The binding site on this bacterial acylphosphatase poses a mixed chemical problem. A glycine-containing loop offers backbone groups that need polar partners, while aromatic side chains, an arginine and a lysine lie close by. A binder has to cover greasy surface without leaving polar groups stranded. All structures and outcomes here are computed, so a change in binding is always a prediction, never a measurement.

Target sequence: MQIKDNEGGQGGLLKALHIKVAGRVQGVWFRAGTQKAAQDLDLAGWVRNMPDGAVEIHIQGEKTSVDRLLSWCYHGSCGARVDKVDFNETEVDPLLKGFSIRY

Starting minibinder, 94 residues: SREERIAKALRELIERVKRGEATPEDVVREIARILGLSEEEAMERYRRLAREHGKKFALLIFLDQVINKLEREGVSERILRLIHKVQEAVPNAN

The binder engages the site mainly through helices 4 and 5. Helix 4 lies along the target's Gly27 to Trp29 loop, and helix 5 faces the target's Gln35, Ile101 and Tyr103. Every substitution is in the binder. Each trial is built on and compared with the working design, the best so far, which changes only when substitutions are said to be kept.

## Trial 1: Positions 53 and 60

H53W with L60H is predicted to impair binding severely. Originally, the binder's His53, in helix 3, grazes the target's Cys78 and Gly79, and its Leu60 packs against the target's Trp29. The variant has no reliable pose. Added bulk at 53 or polarity at 60 could be responsible.

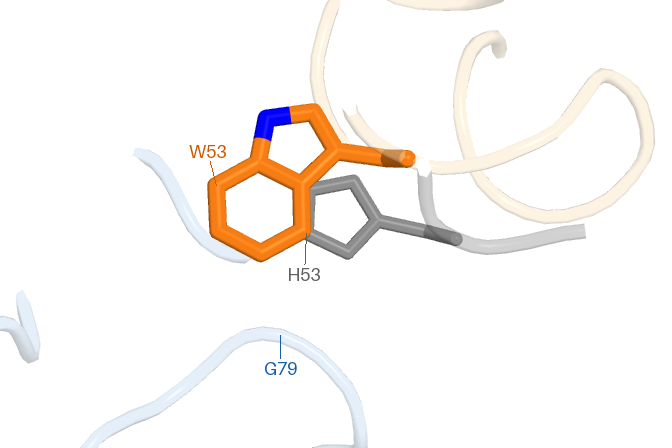
H53W near the target's Gly79, with the old side chain gray, the new one orange and target residues blue. Here and below, any dashes link polar atoms that lie close in one sampled model; the description keeps to bonds found in a majority of the models.

## Trial 2: Position 68

N68D ranks higher and is kept. Asn68, in helix 4, only skims the target. Aspartate has nearly the same shape but carries a negative charge, and it forms a salt bridge with the target's Arg31 and hydrogen bonds with its Asn49 and Gly27 backbone. These new polar contacts probably explain the gain.

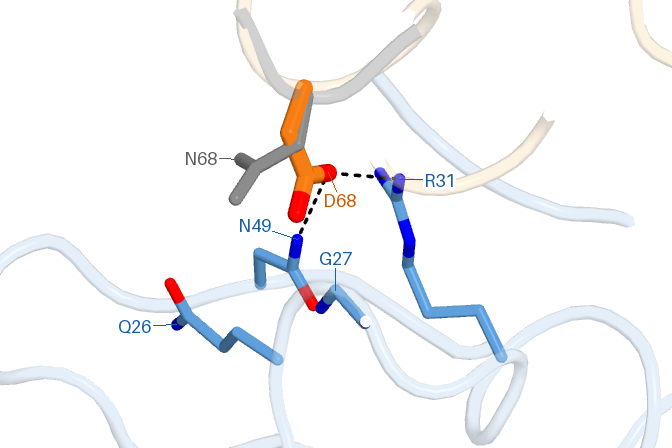
N68D with the target's Gln26, Gly27, Arg31 and Asn49.

## Trial 3: Positions 57 and 61

F57V plus I61V ranks far lower. In helix 4, Phe57 rests on the target's Cys78 and Ile61 on its Val28; with two valines, no dependable complex emerges. Both substitutions remove hydrophobic bulk, and valine is a poor helix former, so packing and helix stability may both suffer.

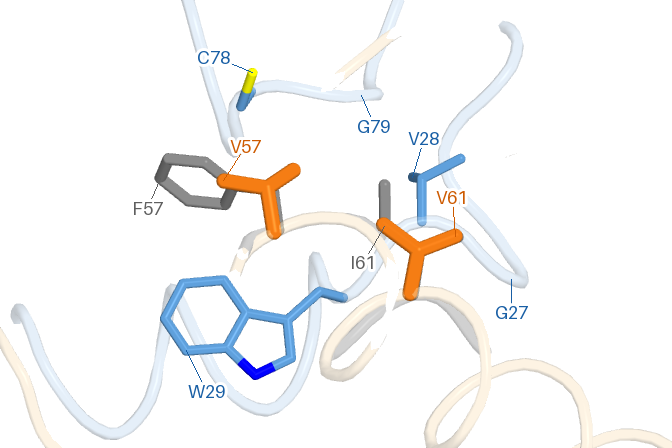
I61V and F57V laid onto the earlier pose, near the target's Val28, Trp29 and Cys78.

## Trial 4: Positions 60 and 92

L60K with N92Q underperforms in silico. Lys60 still packs on the target's Trp29, and Gln92, in helix 5, reaches the target's Lys36, where asparagine had no stable contact. The contacts alone do not explain the decline, though placing a charge on a hydrophobic patch may be costly.

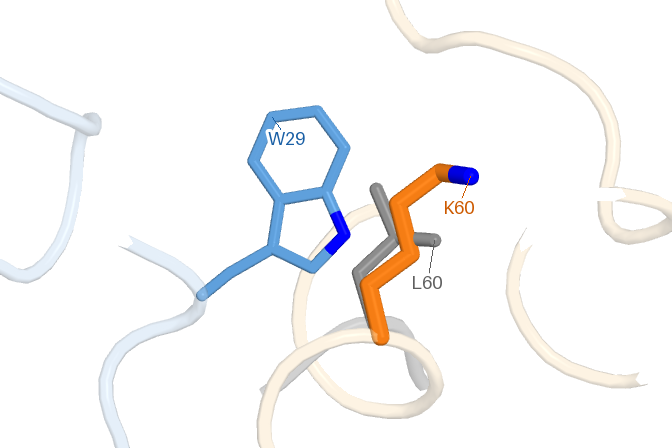
L60K beside the target's Trp29.

## Trial 5: Positions 77 and 88

Together, E77Q and E88G are predicted to be strongly deleterious. In helix 5, Glu77 lies against the target's Tyr103 and Glu88 just brushes its Gln35. The variant cannot be placed with confidence. It loses two negative charges and gains a flexible glycine that could loosen the helix.

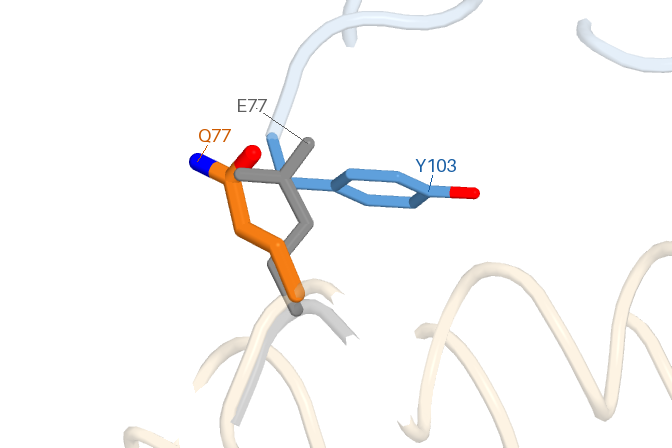
E77Q beside the target's Tyr103.

## Trial 6: Positions 57 and 65

F57M with Q65S is predicted to improve binding, and both are kept. Met57 preserves phenylalanine's packing on the target's Cys78 with a more flexible chain. Ser65 hardly reaches the target's Gly27, whose backbone Gln65 had hydrogen bonded.

The binder's Asp68 now packs on Gly27 but loses its hydrogen bond there and its salt bridge with Arg31, while the binder's Gln87 leaves the target's Trp29. With more contacts lost than gained, the reason for the improvement is unclear.

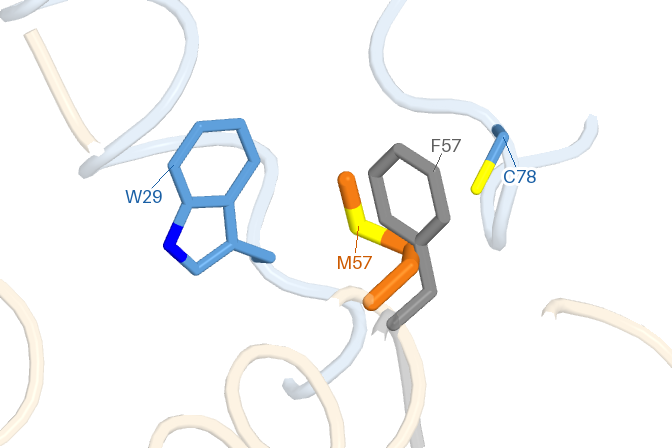
F57M with the target's Trp29 and Cys78.

## Trial 7: Positions 77 and 80

Combining E77V and L80F ranks much lower. Glu77 and Leu80 both pack against the target's Tyr103, and their replacements yield no trustworthy pose. Valine may fall short of the ring, or phenylalanine may crowd it.

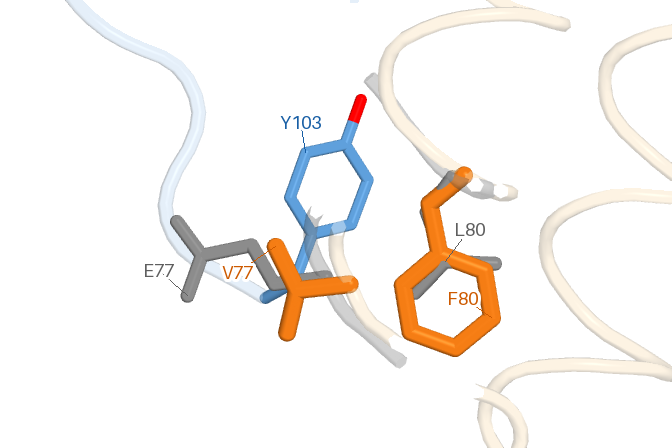
L80F and E77V around the target's Tyr103.

## Trial 8: Position 77

E77R alone is predicted to weaken binding sharply. Arginine still packs on the target's Tyr103, and the binder's Gln87 regains contact with the target's Trp29, but the binder's Arg81 loses its hydrogen bond to the target's Ile101 backbone. Glu77 sits one helical turn from Arg81 and may help position it, a role that arginine would fill poorly.

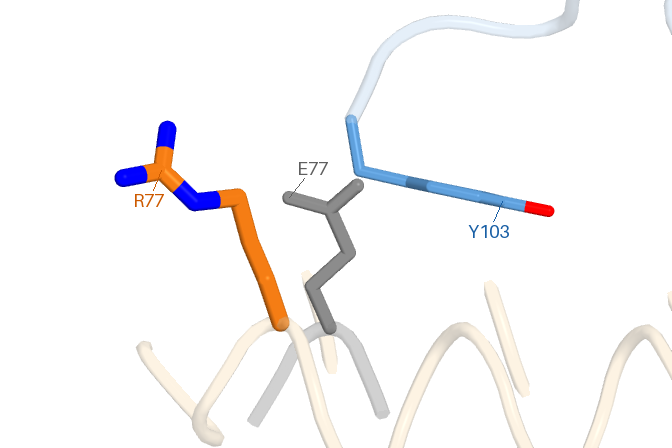
E77R beside the target's Tyr103.

## Trial 9: Positions 60 and 64

L60K paired with D64Q underperforms heavily in silico. Leu60 covers the target's Trp29, while Asp64 hydrogen bonds to the backbone of the target's Gly27, Val28 and Trp29 and forms a salt bridge with its Arg31. No credible pose remains. A compact carboxylate suits a run of backbone NH groups, and the longer, neutral glutamine probably does not, although Lys60 may share the blame.

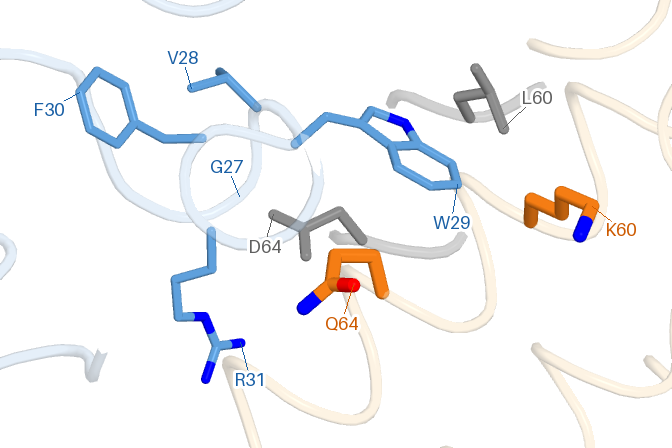
D64Q and L60K by the target's Gly27, Val28, Trp29 and Arg31.

## Trial 10: Position 88

E88F ranks far below the working design. Phenylalanine packs on the target's Gln35, which glutamate only brushed, so lost contact does not account for the result. Glu88 may contribute through its charge or by stabilizing its own helix.

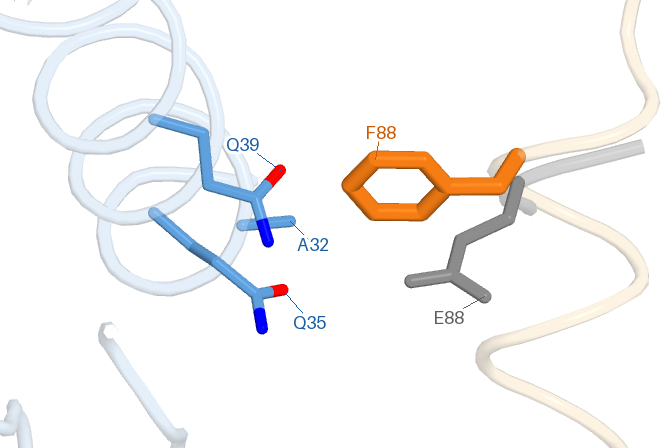
E88F with the target's Ala32, Gln35 and Gln39.

## Trial 11: Positions 80 and 84

A large loss of binding is predicted for L80I with H84L. Leu80 packs on the target's Tyr103, and His84 hydrogen bonds to its Gln35. The variant's placement is uncertain. A leucine side chain cannot make that hydrogen bond, and isoleucine branches closer to the backbone, which may spoil the fit against tyrosine.

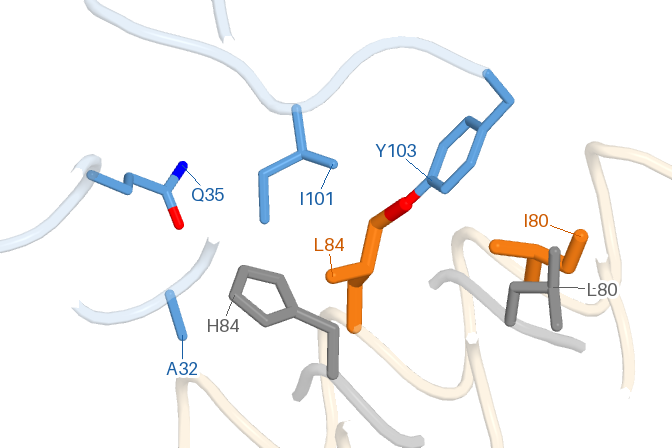
H84L and L80I with the target's Ala32, Gln35, Ile101 and Tyr103.

## Trial 12: Positions 64 and 81

D64Y with R81L is predicted to be highly deleterious. Asp64 holds the target's loop, and Arg81 bonds to the target's Ile101 backbone while lying against its Tyr103. No convincing complex forms in the model. Tyrosine is probably too large for the loop, and leucine lacks arginine's hydrogen bond donors.

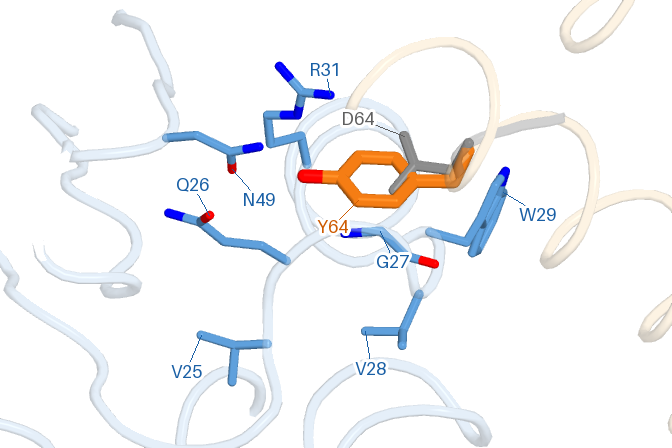
D64Y laid onto the earlier pose, by the target's Gly27, Val28, Trp29 and Arg31.

## Trial 13: Positions 68 and 92

D68E with N92D is predicted to be roughly neutral and is not adopted. Glu68 gives up aspartate's hydrogen bond to the target's Asn49 but packs on its Gln26 as well as Gly27. Asp92, like asparagine, only grazes the target's Lys36. Position 68 seems to accept either acid, unless the two substitutions offset each other.

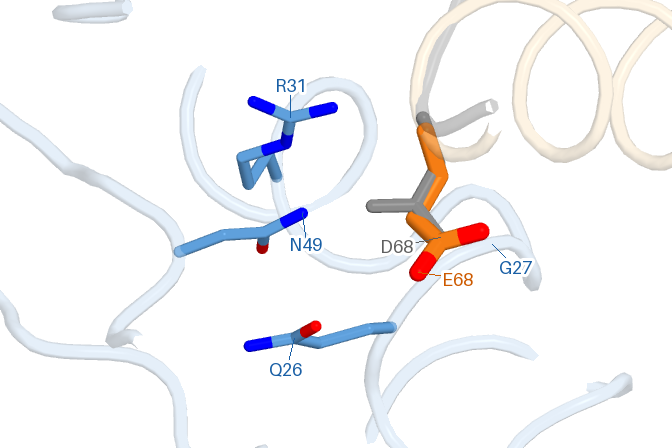
D68E with the target's Gln26, Gly27, Arg31 and Asn49.

## Trial 14: Positions 64 and 81

D64E plus R81Q ranks far lower. Asp64 and Arg81 both hydrogen bond to target backbone, at the loop and at Ile101 respectively, and their replacements give no reliable pose. Glutamate keeps the charge but may overshoot the loop, while glutamine is shorter than arginine and uncharged.

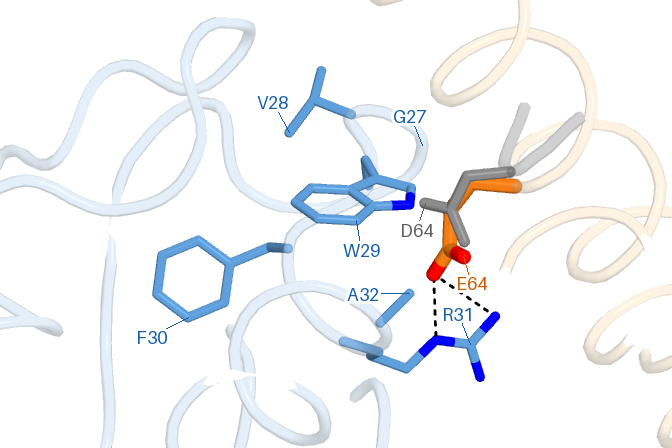
D64E by the target's Gly27, Val28, Trp29 and Arg31.

## Trial 15: Positions 60 and 77

With L60F and E77D, predicted binding is badly impaired. The original residues pack on the target's Trp29 and Tyr103 respectively, whereas the variant has no well-defined placement. Hydrophobicity is preserved at 60 and charge at 77, which suggests that size or shape matters in at least one place.

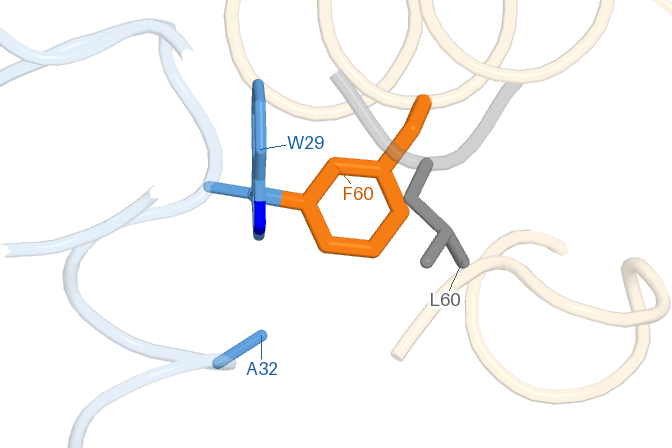
L60F with the target's Trp29 and Ala32.

## Trial 16: Positions 60 and 64

L60H with D64P falls far behind in silico. Leu60's packing on the target's Trp29 and Asp64's loop hydrogen bonds give way to an unreliable pose. Proline has no carboxylate and is likely to kink helix 4, and histidine is a more polar partner for tryptophan.

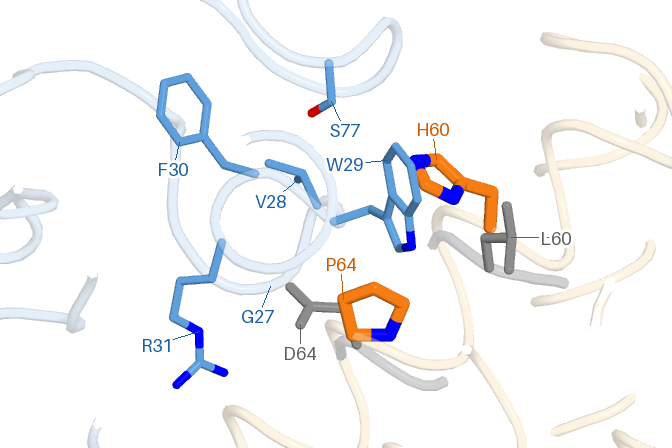
D64P and L60H laid onto the earlier pose, near the target's Gly27, Val28, Trp29 and Arg31.

## Trial 17: Positions 64 and 71

D64E with E71D is predicted to impair binding greatly. Asp64 and Glu71, both in helix 4, each form a salt bridge with the target's Arg31, and the variant cannot be docked confidently. Net charge is unchanged, so the likely problem is reach, with one acid lengthened and the other shortened.

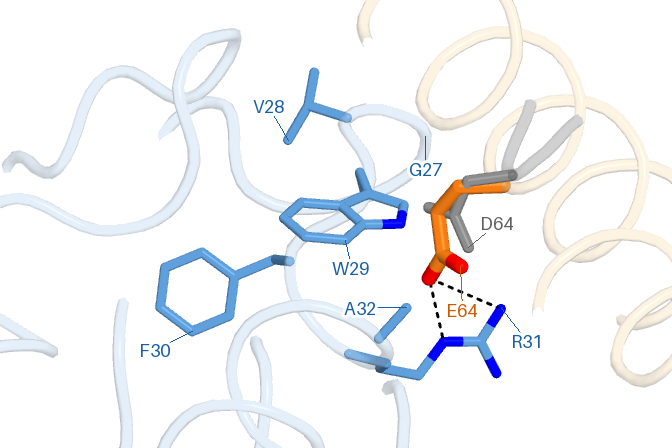
D64E with the target's Gly27 to Ala32.

## Trial 18: Positions 91 and 92

P91L with N92L outperforms the working design in silico, and both are kept. Near the end of helix 5, Pro91 has no stable target contact, whereas Leu91 packs on the target's Trp29 and Lys36. Leu92 gives up asparagine's glancing contact with Lys36. The binder's Asp64 gains packing on the target's Val28 but loses its salt bridge with Arg31. Added hydrophobic contact and a more regular helix are plausible explanations, though neither substitution is tested alone.

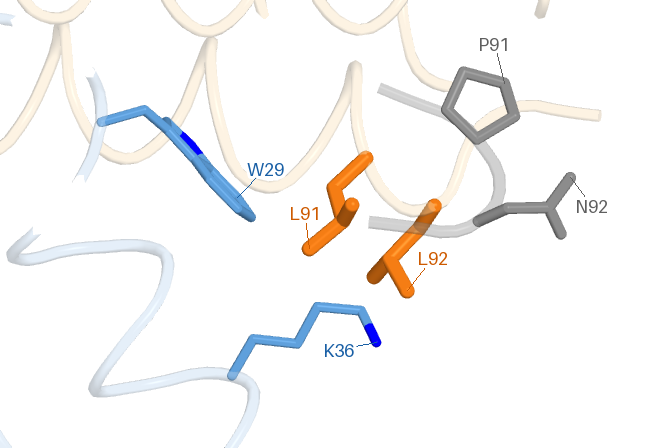
P91L and N92L near the target's Trp29 and Lys36, with the old binder laid onto the new pose.

## The resulting design

The best design overall carries F57M, Q65S, N68D, P91L and N92L. It ranks far higher than the starting design, and its interface is predicted with confidence.

Final sequence: SREERIAKALRELIERVKRGEATPEDVVREIARILGLSEEEAMERYRRLAREHGKKMALLIFLDSVIDKLEREGVSERILRLIHKVQEAVLLAN

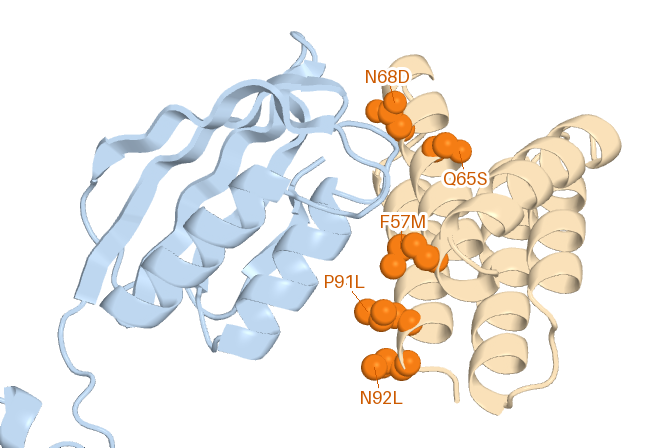
The whole final complex, with the target pale blue, the binder pale orange and side chains that differ from the start as orange spheres.

## What the target wants

At the target's Gly27 to Trp29 loop, the predictions favor a short carboxylate, the binder's Asp64, hydrogen bonded to the backbone. Every variant replacing it ranks far lower, although each carries a second substitution. Nearby, they favor an acid at binder position 68, and the binder's Glu71 supplies the remaining salt bridge to the target's Arg31.

The target's Val28, Trp29 and Cys78 appear to suit nonpolar, nonaromatic partners: Met57, Leu60, Ile61 and Leu91 in the final binder. Along helix 5, the favored arrangement has Glu77, Leu80 and Arg81 around the target's Tyr103, with Arg81 bonded to the target's Ile101 backbone and His84 to its Gln35.

The predictions argue most directly against arginine at binder position 77 and phenylalanine at 88. Paired substitutions also suggest avoiding polar or aromatic residues at 60, valines at both 57 and 61, and changes in the length of the side chains at 64, 71 and 81, even where charge is preserved.